# Tuning a nanobody against GDP-mannose pyrophosphatase

The target is a bacterial GDP-mannose pyrophosphatase, or possibly one domain of it: MPFELIKSETLLKGRAFAIRRDWLKTPDGRETKYDIIEHGGSVILVPLDADGNLLFVRQYRHAAGTDLLELPAGTLDEGEEPAVCAAREIREETGFAAGTLEKIGEFYLAPGYSTEFMVVYLATDLKHDPLEADADEFLSVEKIPVKQALEMAEKGGIPDAKSLAALLLAQRYLW

The starting design is a 112-residue nanobody: EVQLVESGGGLVQAGGSLRLSCVASGISDDLDIMAWYRQPPGNERDWVATIIGGMTLYADSVKGRFTVSRDNAKNTLYLQMNSLEPEDTATYYCWDRKRKIWGQGTLVTVSS

Every structure and binding change here is a computer prediction, not an observation. Residues are numbered sequentially along each chain, not by an antibody scheme.

The nanobody sits against a target helix bearing Ala83, Val84, Ala87, Arg88 and Arg91. Its CDR2 region and framework Trp47 cover the helix's nonpolar patch, and CDR2 also reaches a neighboring strand. CDR1 and CDR3 meet charged target residues. Each step mutates the parent sequence, meaning the best design so far.

## Met55Asn

The binder's Met55, in CDR2, lies along the target strand from Ala98 to Leu101. Can a shorter, polar asparagine stand in?

The variant is far less likely to bind, by the model, and finds no reliable pose. This largely nonpolar surface probably offers an amide little in return for the water it must shed.

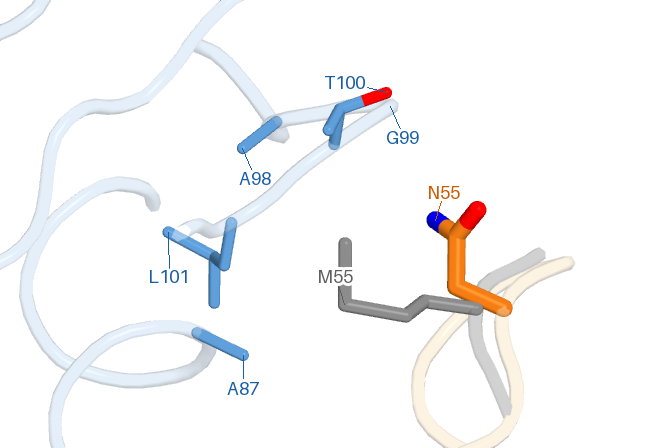
Met55Asn, laid onto the parent's pose near target Ala87 and Ala98 to Leu101, with the old side chain gray, the new one orange and target residues blue. The close-ups each come from a single predicted structure, whose polar contacts are dashed; the discussion ignores those that don't recur across predictions.

## Arg97Glu

In CDR3, Arg97 forms a salt bridge with target Asp77 but also rests against the like-charged target Arg88. What does reversing its charge do?

The result is a large predicted loss. Glu97 lies near the target's Asp77 and Glu80, so repulsion seems to replace the salt bridge.

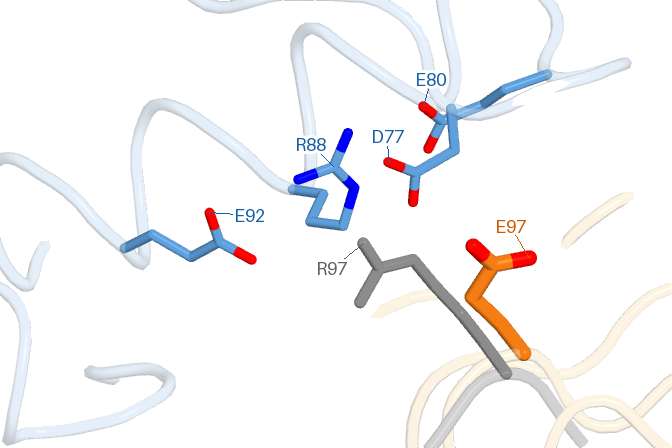
Arg97Glu with target Asp77, Glu80, Arg88 and Glu92.

## Arg97Ser

How does a small, neutral serine fare in place of Arg97, between target Asp77 and Arg88?

This mutation is expected to hurt, though less than glutamate. Ser97 makes no lasting contact with the target: it avoids repulsion but is probably too short to reach either partner.

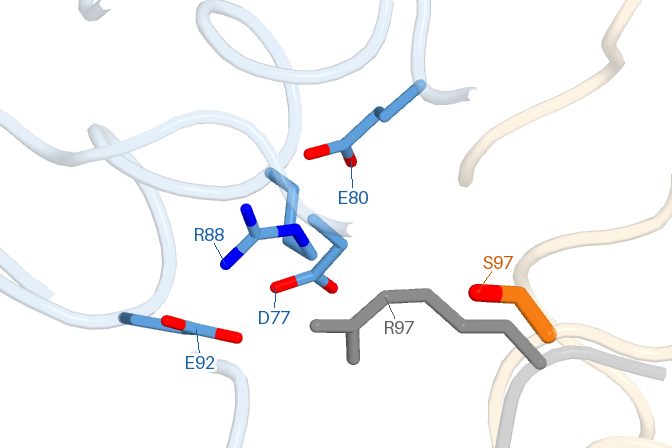
Arg97Ser with target Asp77, Glu80, Arg88 and Glu92.

## Asp32Pro and Ile33Ala

In CDR1, Asp32 pairs with target Arg91, while Ile33 leans on target Arg88. What happens with proline and alanine there?

Together they are predicted to be very damaging, and the model cannot place the binder with confidence. Lost charge, lost bulk or a constrained backbone could each contribute.

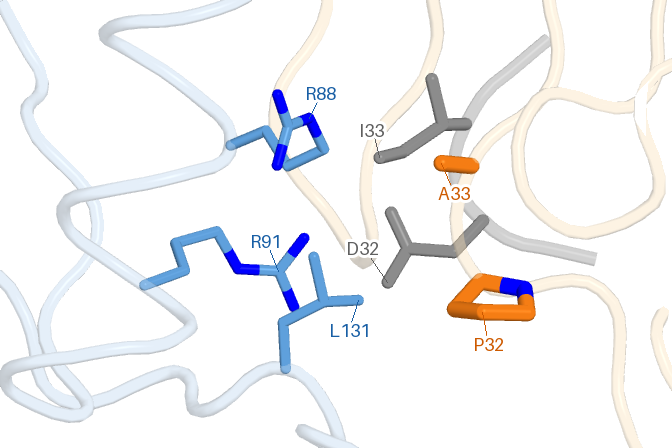
Asp32Pro and Ile33Ala with target Arg88, Arg91 and Leu131.

## Gly53Ile and Leu57Thr

Within CDR2, Gly53 grazes target Arg91 and Asp129, and Leu57 covers target Ala83 and Val84. What comes of enlarging the first and making the second smaller and more polar?

The design is predicted to bind much more weakly, with no dependable pose. Isoleucine may crowd the loop, or threonine may cover the nonpolar patch poorly; this step cannot separate the two.

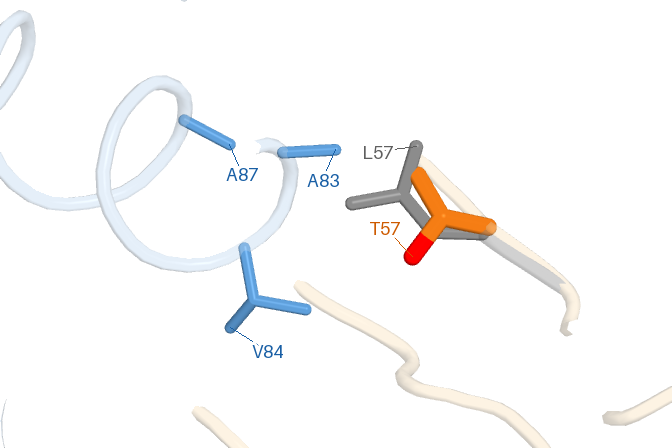
Leu57Thr, laid onto the parent's pose, with target Ala83, Val84 and Ala87.

## Ile52Val and Leu57Ile

The binder's Ile52 touches target Ala87 and Arg88, next to Leu57 on target Ala83 and Val84. Does modest reshaping of both matter?

This pair is a predicted gain and enters the parent sequence. Val52 keeps Ala87 but gives up Arg88, while Ile57 keeps leucine's partners. The contacts do not explain the gain, though these branched side chains may fit the helix more neatly.

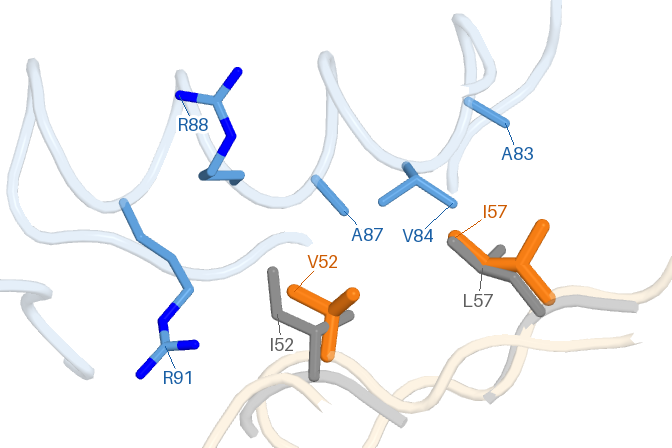
Ile52Val and Leu57Ile with target Ala83, Val84, Ala87, Arg88 and Arg91.

## Gly53Ser and Ile57Phe

Gly53 only brushes target Arg91 and Asp129, and Ile57 sits on target Ala83 and Val84. How do a hydroxyl and an aromatic ring change things?

The model makes binding far less likely. Ser53 hydrogen-bonds to Arg91 and Asp129, and Phe57 extends its reach to Ala87. Elsewhere, however, binder Trp47 loses target Val84 and binder Met55 loses target Ala98. The added bulk may shift the whole interface, so new contacts alone are a poor guide.

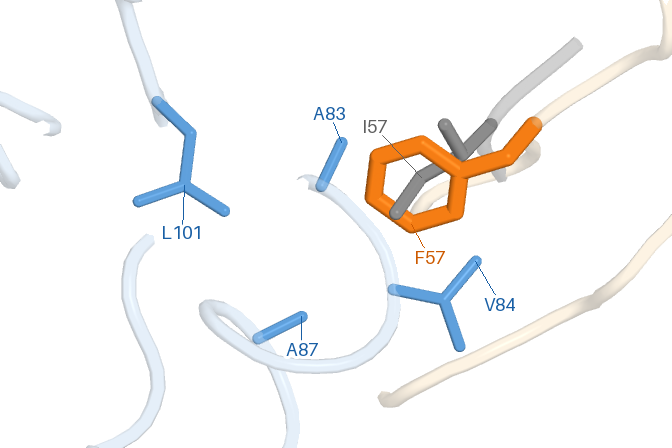
Ile57Phe with target Ala83, Val84, Ala87 and Leu101.

## Thr50Met and Val52Ala

In CDR2, Thr50 rests on target Val84 and Val52 on target Ala87. Can one side chain grow while the other shrinks?

A large loss is predicted, and no convincing pose emerges. Methionine may be too long, alanine may leave a gap, or both.

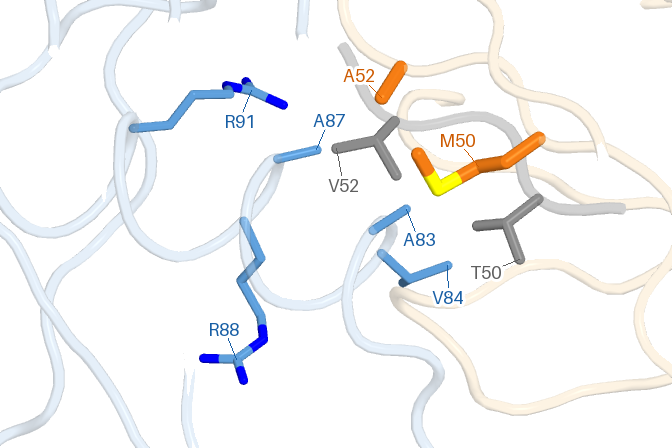
Thr50Met and Val52Ala with target Ala83, Val84, Ala87, Arg88 and Arg91.

## Asp32Ser

The binder's Asp32 makes a salt bridge to target Arg91. Will serine, polar but uncharged, serve?

This mutation is expected to hurt badly, leaving the binder's placement uncertain. Because nothing else changes, it points to the carboxylate as an anchor.

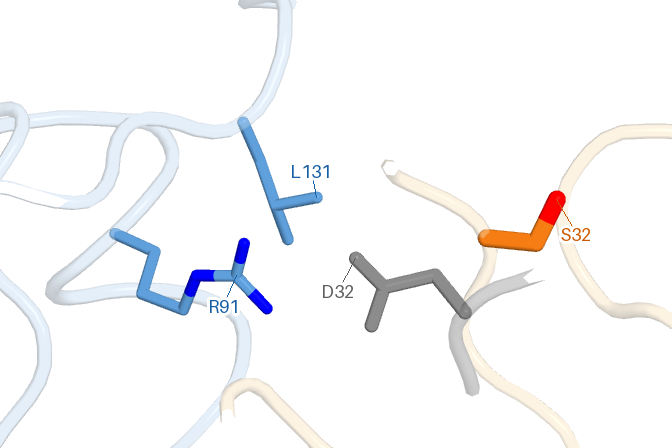
Asp32Ser with target Arg91 and Leu131.

## Met55Leu and Thr56Pro

Met55 spans target Ala98 to Leu101, while its CDR2 neighbor Thr56 has no steady partner on the target. What do leucine and proline bring?

The variant is predicted to bind more tightly and becomes the parent sequence. Leu55 contacts only Leu101, and Pro56 stays clear of the target. Leucine preserves nonpolar packing and proline may stiffen the loop, but neither can be credited alone.

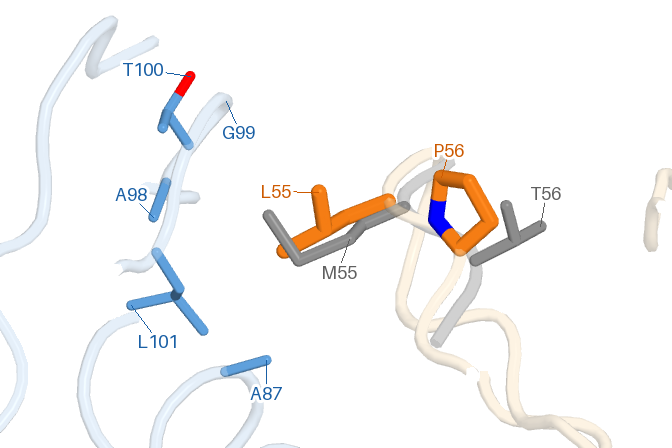
Met55Leu and Thr56Pro with target Ala87 and Ala98 to Leu101.

## Gly54Asp

Gly54, also in CDR2, makes no consistent contact with the target. What does a negative charge do here?

It is predicted to be advantageous, so Asp54 is carried forward. The new side chain forms a salt bridge with Lys127 on a target strand, which probably gives the loop an extra tether.

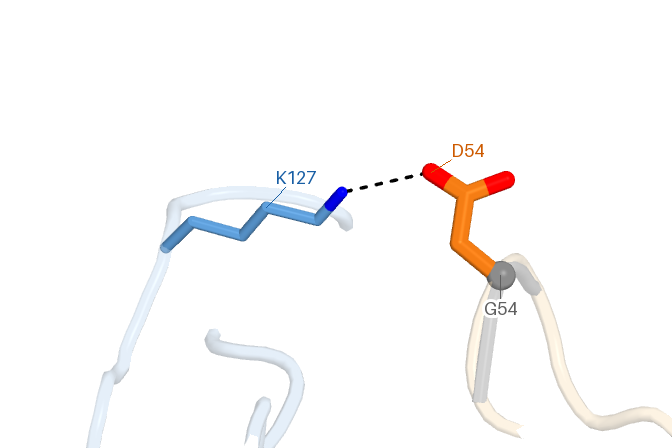
Gly54Asp with target Lys127.

## Asp54Asn and Leu55Phe

Asp54 now pairs with target Lys127, and Leu55 meets target Leu101. How does a neutral amide beside a larger ring compare?

The prediction is for much weaker binding. Asn54 has no stable target contact, although Phe55 touches Gly99 and Leu101, and binder Asp32 picks up target Leu131. Losing the salt bridge plausibly contributes, but the ring may also fit poorly.

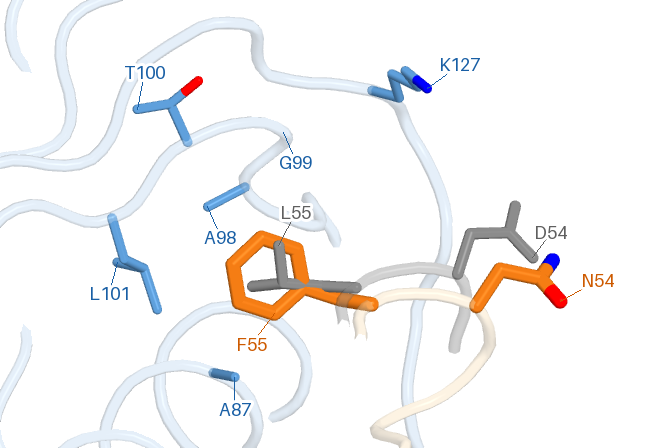
Asp54Asn and Leu55Phe with target Ala87, Ala98 to Leu101 and Lys127.

## Asp32Val and Ile33Met

Back in CDR1, Asp32 and Ile33 engage target Arg91 and Arg88, respectively. Can valine and methionine take over?

They bring a large predicted loss. Met33 still rests on Arg88, but Val32 only skims target Arg91 and Leu131. The missing salt bridge is the likelier cause, given the serine result, though methionine is not tested alone.

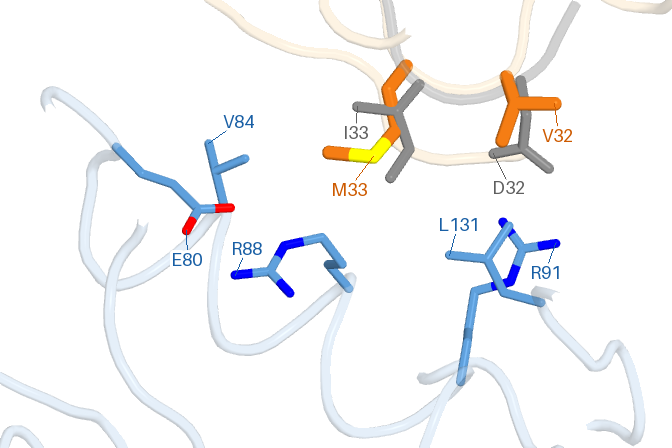
Asp32Val and Ile33Met with target Glu80, Val84, Arg88, Arg91 and Leu131.

## Arg97Tyr

Arg97 still pairs with target Asp77 and lies against target Arg88. What about a large, neutral tyrosine?

It is predicted to be tolerated, with about the same outcome, and the parent sequence keeps arginine. Tyr97 hydrogen-bonds to both target residues and packs against them. Reach and hydrogen bonding can apparently substitute for positive charge.

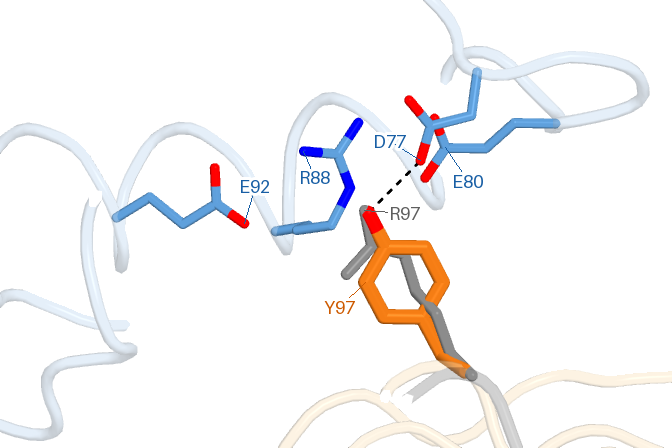
Arg97Tyr with target Asp77, Glu80, Arg88 and Glu92.

## Asp32Lys

What if Asp32, the partner of target Arg91, becomes a long, positive lysine?

By the model, this design is much less likely to bind. Lys32 hydrogen-bonds to the backbone of target Pro130 and touches Leu131, but it places a like charge beside Arg91. Those contacts apparently cannot repay the lost salt bridge.

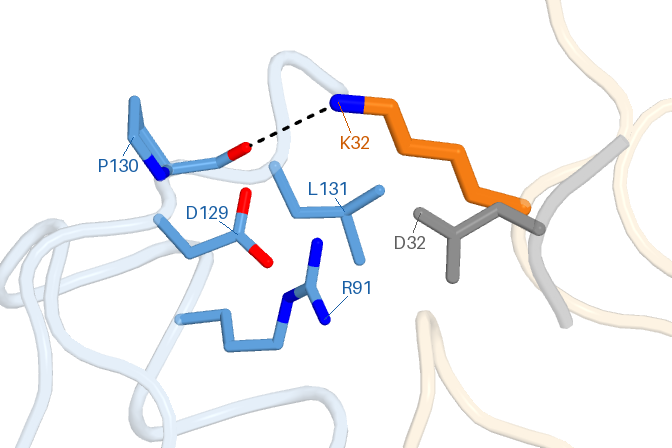
Asp32Lys with target Arg91, Asp129, Pro130 and Leu131.

## What this target wants

The best design carries Ile52Val, Gly54Asp, Met55Leu, Thr56Pro and Leu57Ile, all in CDR2. It has a confidently modelled interface and is predicted to bind far more tightly than the start.

Its sequence is: EVQLVESGGGLVQAGGSLRLSCVASGISDDLDIMAWYRQPPGNERDWVATIVGDLPIYADSVKGRFTVSRDNAKNTLYLQMNSLEPEDTATYYCWDRKRKIWGQGTLVTVSS

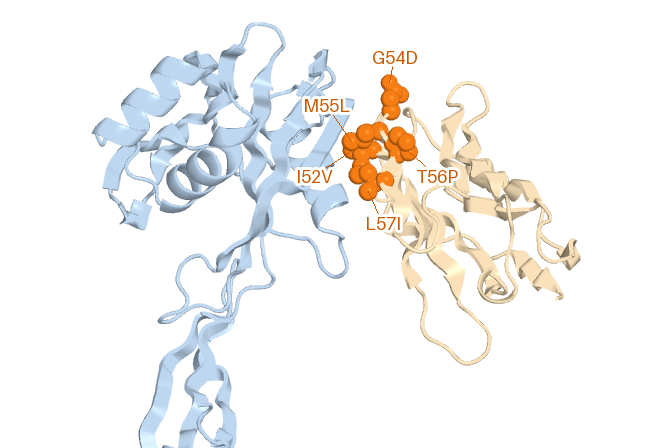
The final complex, with the target pale blue, the binder pale orange and side chains that differ from the start as orange spheres.

The predictions favor a compact, mostly nonpolar center: binder Thr50 and Ile57 on target Val84, Ile57 also on Ala83, Val52 on Ala87, and Leu55 on Leu101, with Pro56 beside it. Binder Ile33 and Trp47 add packing on target Arg88 and Glu81.

Around that center, they favor acidic side chains at binder positions 32 and 54, facing target Arg91 and Lys127. Position 97 suits a long hydrogen-bond donor, arginine or tyrosine, that reaches target Asp77.

The model argues against removing the charge at binder position 32, placing asparagine at 55, or using an acidic or very short residue at 97. It also disfavors the variants that enlarge Thr50 or Gly53, or put phenylalanine at 55 or 57, though that evidence comes only from paired mutations.